The starting design is an 89-residue minibinder against methylated-DNA--[protein]-cysteine S-methyltransferase from Alphaproteobacteria.

Target: MEKRDTIIFETVLGNIKVFSIKEVIVLIKFTNKKIINSNSEILNKSKHQIKEYLSGNRNAFNIDIKLDGTKFQKRVWKQLSLIPYGKTISYLALSNILRTSPRAIGNACAKNSLLIIIPCHRVISVKGKLTGFSAIGGIKTKEKLLQIEATKI

Starting design: PPDFSGRKMTSEEAEEYFRELLKENGAKNEDELMAARSEVLDAYESQGEDLKSEAVAEFEFAVLIIGVALGLVSEKKAAEMAEEIVKNN

This is the structural model for those sequences.
Amino acid sequence: MEKRDTIIFETVLGNIKVFSIKEVIVLIKFTNKKIINSNSEILNKSKHQIKEYLSGNRNAFNIDIKLDGTKFQKRVWKQLSLIPYGKTISYLALSNILRTSPRAIGNACAKNSLLIIIPCHRVISVKGKLTGFSAIGGIKTKEKLLQIEATKI
Amino acid sequence: PPDFSGRKMTSEEAEEYFRELLKENGAKNEDELMAARSEVLDAYESQGEDLKSEAVAEFEFAVLIIGVALGLVSEKKAAEMAEEIVKNN
Repeated sequence: MEKRDTIIFETVLGNIKVFSIKEVIVLIKFTNKKIINSNSEILNKSKHQIKEYLSGNRNAFNIDIKLDGTKFQKRVWKQLSLIPYGKTISYLALSNILRTSPRAIGNACAKNSLLIIIPCHRVISVKGKLTGFSAIGGIKTKEKLLQIEATKI
Repeated sequence: PPDFSGRKMTSEEAEEYFRELLKENGAKNEDELMAARSEVLDAYESQGEDLKSEAVAEFEFAVLIIGVALGLVSEKKAAEMAEEIVKNN
């Protein structure tokens, strides 16, 4: 069994859990669970970078991650990562470029295990409506993430 | 162009080079987006990469996603260009 570590820390958006296996980040999600401290270097690096991002002082991450999912899911998540900080693309546009359906894009976004770093919050409905966000906090969390990115750096 | 020590760029490396070209040139329209794309394609060609390869196709899709997100290519035009990428591969 590879070394597994967890950190849970408080943010203005609620508690965030970061989970690592063999010093590589494999999960970032919002959680209702209580704070867990860690001595792990990669988890504390992740915590610091996420806090900097949430304060509007970081627009890119330098964290070793590993994606776990189907070939299609990984293709979508890679393409989400191309959406620049502070910018958005519609589900329709992304689905047309990737030659799939908006529902398939939405399903892949719902399965994103590396929230914030894989920027599924940057995908919005046609005409800019915030819909279909499945993370804890839903549309309000997505709205707050986009507001952070709209702030000057 | 970046030096990859005689190896071919991955699509990820090509995407990063493309982003740096966009920043350096201050791309403001589709023509400038496509000029940056052409520089990356020229780099692929100089490395002996087949322009119909999977790596180049992935780069081409990245150009469209970035272009739409930056407002330099319309969603309709990006969809048309995506279809052309598939047709030519």

Binder helix 3 lies across the site, with I65 against the target's Q79, L82, L94 and I97. Helix 1 forms salt bridges to target K78, and helix 4 runs along target A93, N96 and I97. Nothing here is measured in a laboratory: every structure and outcome is a computed prediction.

## Design 1: A62S

Does the A62S variant bind worse than the starting design?

Prediction: No, it is about equivalent. In helix 3, alanine's contact with target L82 gives way to a hydrogen bond from serine to target Q79, apparently an even trade. The start remains the running best.

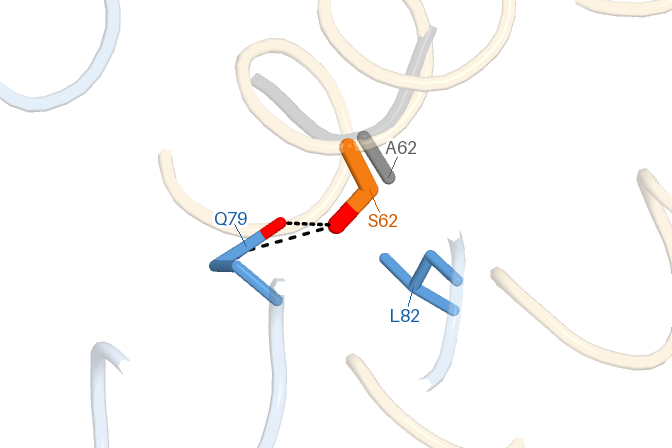
A62S beside target Q79 and L82, with the old side chain gray, the new one orange and target residues blue. Only one of the repeated predictions is pictured each time, with dashes for its possible hydrogen bonds; the text goes by what most predictions agree on, which may be fewer bonds.

## Design 2: I65F

How would you characterise the impact of I65F on the bound state?

Prediction: It is greatly destabilised. Isoleucine nestles among target Q79, L82, L94 and I97, whereas the phenylalanine variant cannot be placed reliably. The rigid ring is probably too bulky for this space.

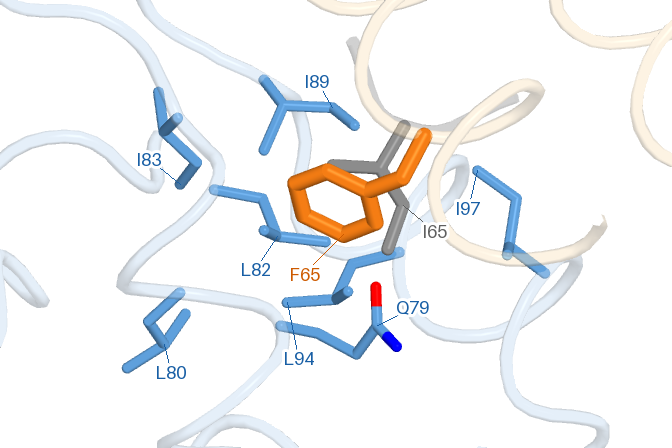
I65F among target Q79, L82, L94 and I97.

## Design 3: R19W, A69E

Verdict on R19W with A69E?

Prediction: Strongly detrimental. Binder R19 originally hydrogen-bonds to the backbone of target L82, and A69 grazes target I83, P84, K87 and T88. The variant has no dependable binding arrangement. Losing that bond or crowding a charge into position 69 could be responsible.

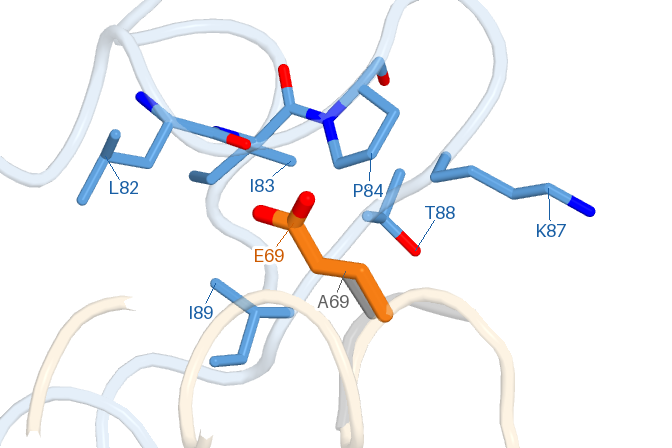
A69E, overlaid on the earlier design's pose, near target I83, P84, K87 and T88.

## Design 4: R19K, I85V

May I ask whether R19K with I85V is bad news for binding?

Prediction: No, it's good news, and this becomes the running best. Lysine gives up arginine's hold on target L82, which binder A62 and I65 also stop touching. Position 85, in binder helix 4, makes no lasting target contact either way. The contacts do not explain the gain.

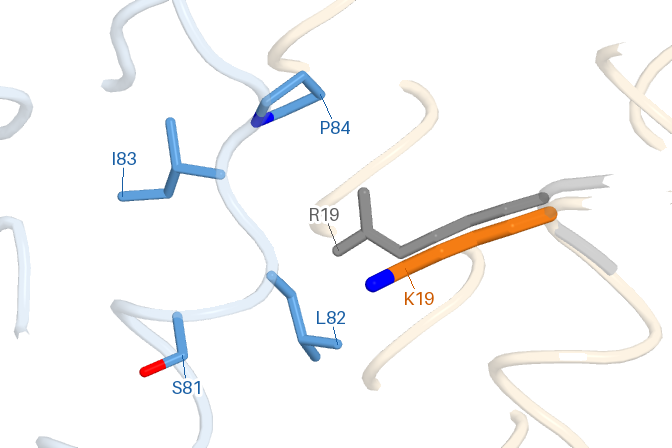
R19K near target S81, L82, I83 and P84.

## Design 5: S38Q

Does the S38Q variant bind worse than the running best?

Prediction: No, it is better, and the mutation is carried forward. Neither serine nor glutamine at this helix 2 position consistently reaches the target, so the interface offers no direct explanation.

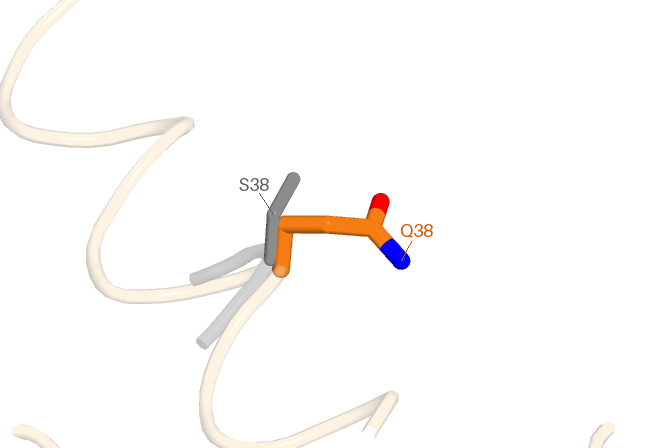
S38Q, with no target residue near enough to draw.

## Design 6: A69H

What does A69H do to the bound state?

Prediction: It greatly destabilises it. Alanine in helix 3 just brushes the target loop at I83, P84, K87 and T88; with histidine, the binder's placement becomes uncertain. Such light contact may mean there is room for only a small side chain, which would also fit design 3.

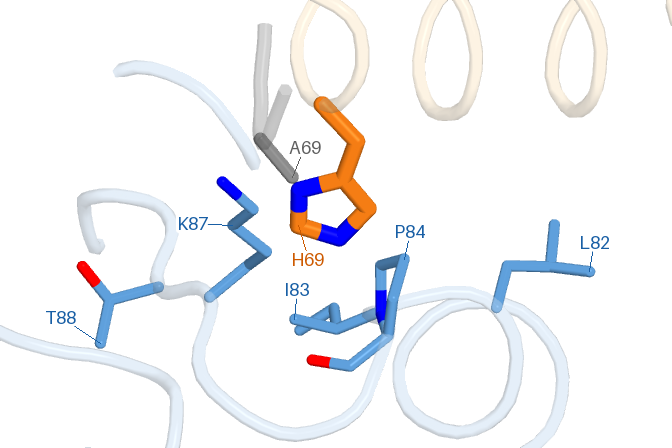
A69H beside target I83, P84, K87 and T88.

## Design 7: E15G, E30L

Verdict on E15G with E30L?

Prediction: Strongly beneficial, and both join the running best. Glycine in helix 1 loses the salt bridge to target K78 and most of the contact with target L82. Binder E16 and K19 now rest against that leucine, and K19 hydrogen-bonds to its backbone. Removing glutamate may let the helix settle differently, though E30L, away from the interface in helix 2, could also contribute.

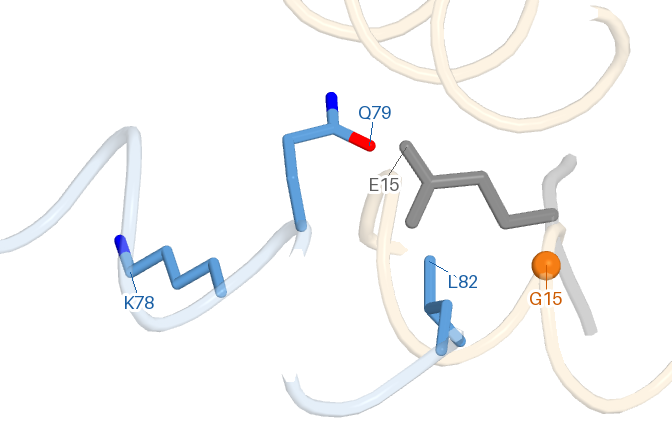
E15G near target K78, Q79 and L82.

## Design 8: F61L, L64Y

Is F61L with L64Y bad news for binding?

Prediction: No, neither good nor bad, and neither is kept. In helix 3, L61 preserves phenylalanine's contacts with target I97 and L98, while Y64 only skims the I97 that leucine leans on. These positions seem to allow some variety.

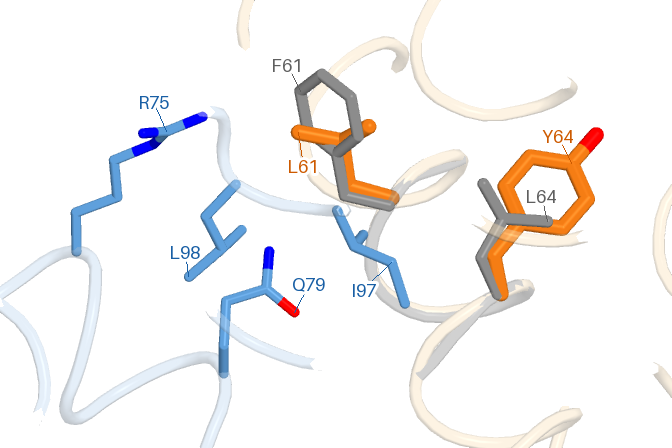
F61L and L64Y with target R75, Q79, I97 and L98.

## Design 9: I66W, V68M

Does the variant with I66W and V68M bind worse than the running best?

Prediction: Yes, far worse. In helix 3, tryptophan retains target L82 and P84 and adds a hydrogen bond to the L82 backbone, while methionine extends from target I89 to A93 and I97. But binder E16 and K19 lose their hold on L82, so the added bulk may displace helix 1.

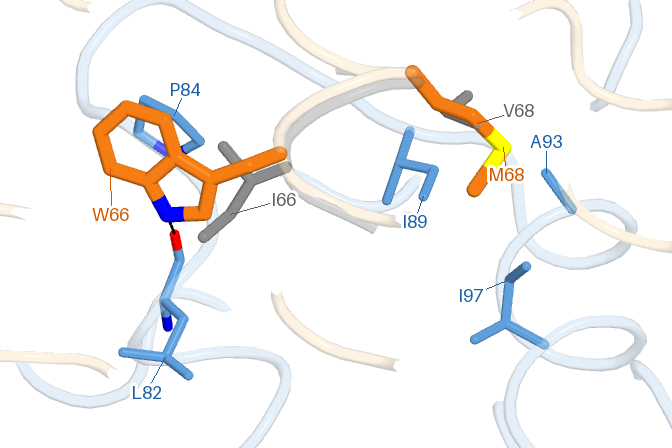
I66W and V68M with target L82, P84, I89, A93 and I97.

## Design 10: E58T, A82F

How would you characterise the impact of E58T with A82F on the bound state?

Prediction: It is greatly destabilised. Threonine in helix 3 loses the salt bridge to target R75 and keeps only a backbone hydrogen bond with target Q79. In helix 4, phenylalanine meets target R99 instead of I97, and binder V86 loses R99. Either the missing charge or the added bulk could be costly.

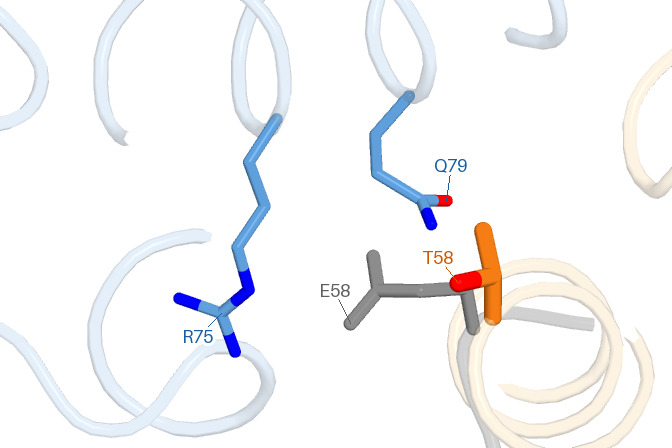
E58T beside target R75 and Q79.

## Design 11: K19N, A82F

Verdict on K19N with A82F?

Prediction: Detrimental. Asparagine keeps the hydrogen bond to the backbone of target L82 but lacks the longer lysine's packing. Phenylalanine touches target I97 and R99, and binder V86 again loses R99. That repetition casts suspicion on the ring without isolating it.

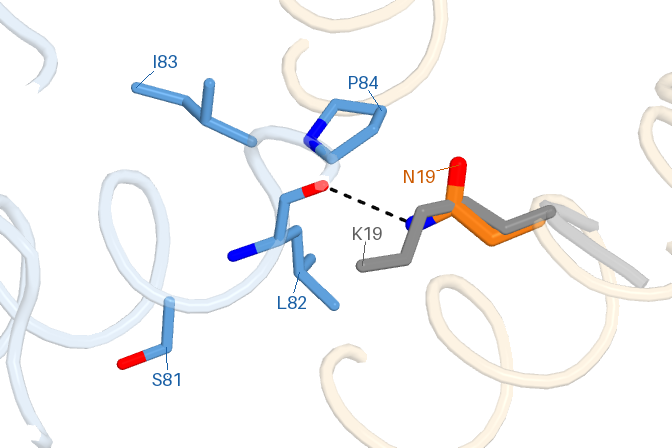
K19N near target S81, L82, I83 and P84.

## Design 12: E58D, I65M

May I ask whether E58D with I65M is bad news for binding?

Prediction: No, neither good nor bad, so the running best stands. Aspartate preserves the salt bridge to target R75. Methionine exchanges target I97 and L98 for L82 and I83, perhaps bending to fit where phenylalanine cannot.

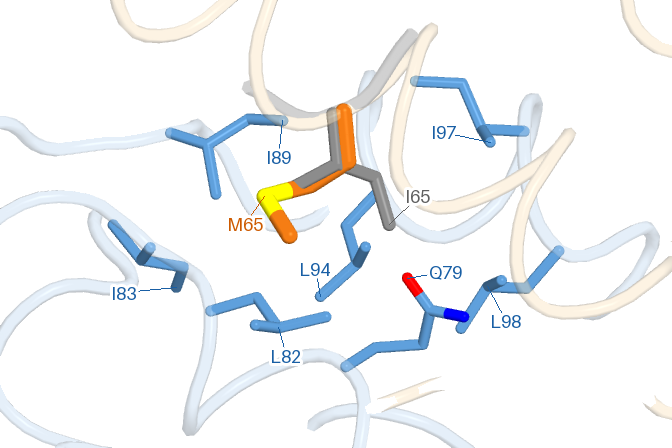
I65M among target L82, I83, I89, L94, I97 and L98.

## Design 13: F61Y

Does the F61Y variant bind worse than the running best?

Prediction: No, it is about equivalent, and F61 stays. Both rings lie against target I97 and L98, and the added hydroxyl finds no evident partner on the target.

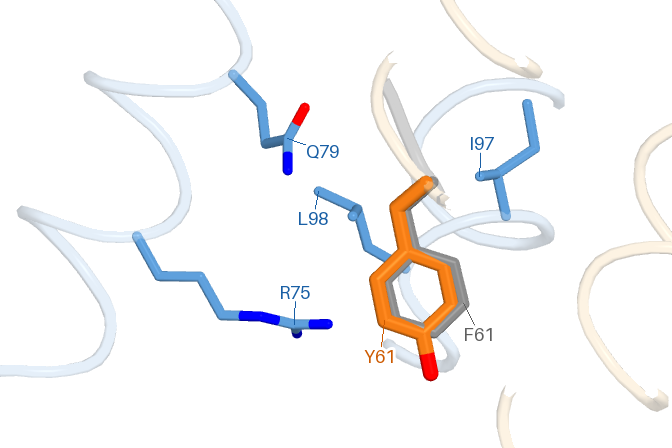
F61Y with target R75, Q79, I97 and L98.

## Design 14: I66V, V68F

What do I66V and V68F do to the bound state?

Prediction: They destabilise it. The shorter valine scarcely reaches target L82 and P84, while phenylalanine adds target A93 to I89. Hydrogen bonds from binder K19 to target L82 and binder E75 to target S90 disappear, suggesting that redistributing bulk along helix 3 disturbs its neighbours.

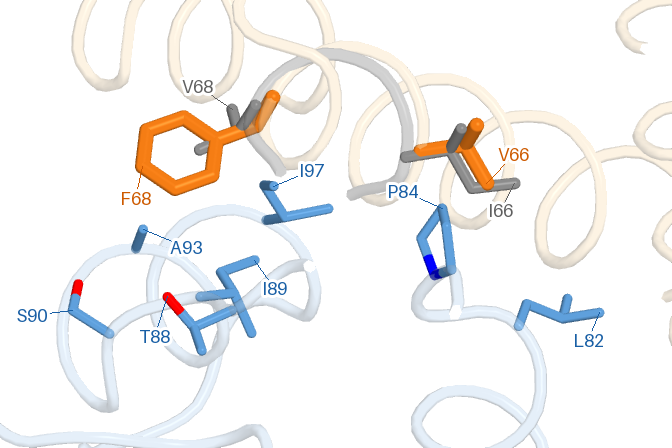
I66V and V68F with target L82, P84, I89 and A93.

## Design 15: I65V, E83A

Verdict on I65V with E83A?

Prediction: Neutral, and neither is adopted. Valine holds target L94 and I97 but loses Q79, I89 and L98. Binder position 83 only grazes target R99 in either form. A new salt bridge from binder E54 to target K71 may compensate, or a smaller aliphatic group may suffice.

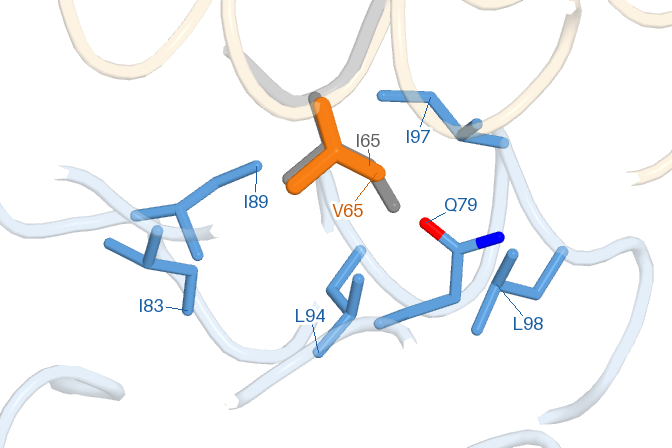
I65V among target Q79, I89, L94, I97 and L98.

## Design 16: A62Q

Would you say A62Q is bad news for binding?

Prediction: Yes, very bad news. Alanine sits lightly by target Q79 and L82, whereas glutamine presses against L82. Binder E16 loses that leucine, and binder K19 and E58 lose hydrogen bonds. The longer side chain probably crowds a gap that serine can fit.

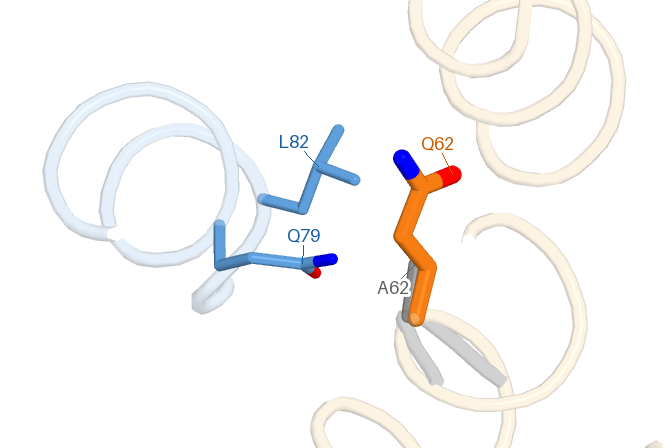
A62Q beside target Q79 and L82.

## Design 17: L70T, A82W

Does the variant with L70T and A82W bind worse than the running best?

Prediction: Yes, far worse. Threonine in helix 3 gives up leucine's contacts with target P84 and K87. Tryptophan trades packing against target I97 for a hydrogen bond to its backbone and contact with target R99. Binder E16 and K19 also release target L82. Either mutation could be unseating the binder.

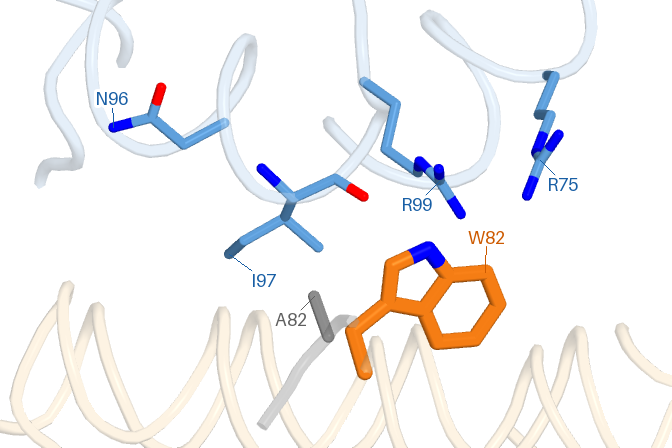
A82W near target R75, N96, I97 and R99.

## Design 18: A62Y

How would you characterise the impact of A62Y on the bound state?

Prediction: It is greatly destabilised. Tyrosine makes fuller contact than alanine with target Q79 and L82, yet binder K19 loses its hydrogen bond to the L82 backbone. As with glutamine, size is the likely problem.

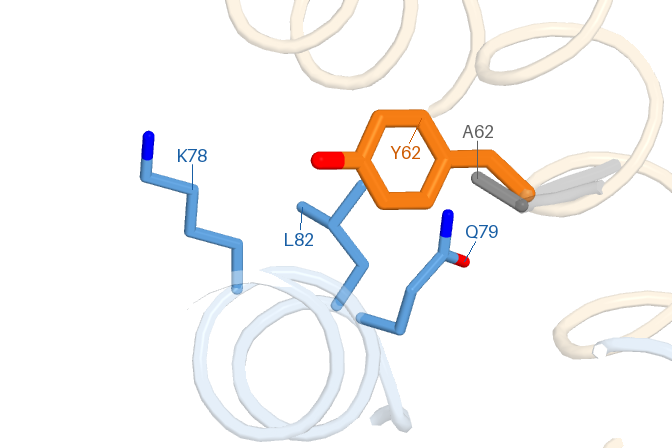
A62Y beside target K78, Q79 and L82.

## What the predictions favour

The overall best is design 7, carrying E15G, R19K, E30L, S38Q and I85V. It is predicted to bind far better than the start, with a confidently modelled interface.

Final design: PPDFSGRKMTSEEAGEYFKELLKENGAKNLDELMAARQEVLDAYESQGEDLKSEAVAEFEFAVLIIGVALGLVSEKKAAEMAEEVVKNN

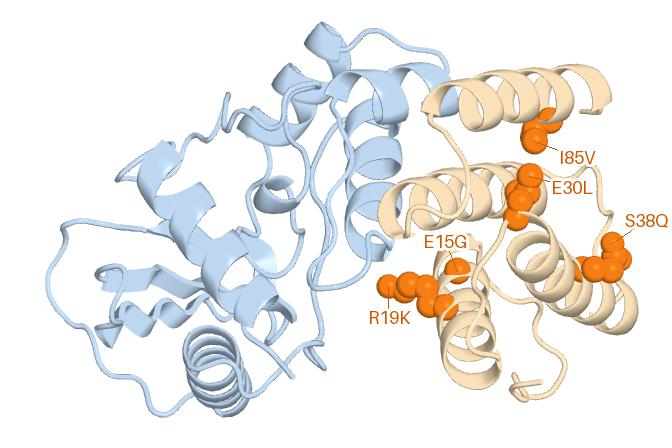
The final complex, with the target pale blue, the binder pale orange and side chains that differ from the start as orange spheres.

The predictions favour a hydrophobic face on binder helix 3. Position 65 suits an aliphatic side chain near target L94, with isoleucine, methionine and valine all tolerated. Position 61 accepts phenylalanine, tyrosine or leucine against target I97 and L98. Binder I66, V68 and L70 appear best retained, as do an acid at 58 facing target R75 and alanine at binder position 82, although that evidence comes from paired mutations.

In helix 1, the favoured arrangement has G15, with E16 and K19 against target L82 and the lysine bonded to its backbone. Above all, the predictions favour keeping binder positions 62 and 69 small, avoiding phenylalanine at 65, and avoiding bulk that gains a local contact at the expense of its neighbours.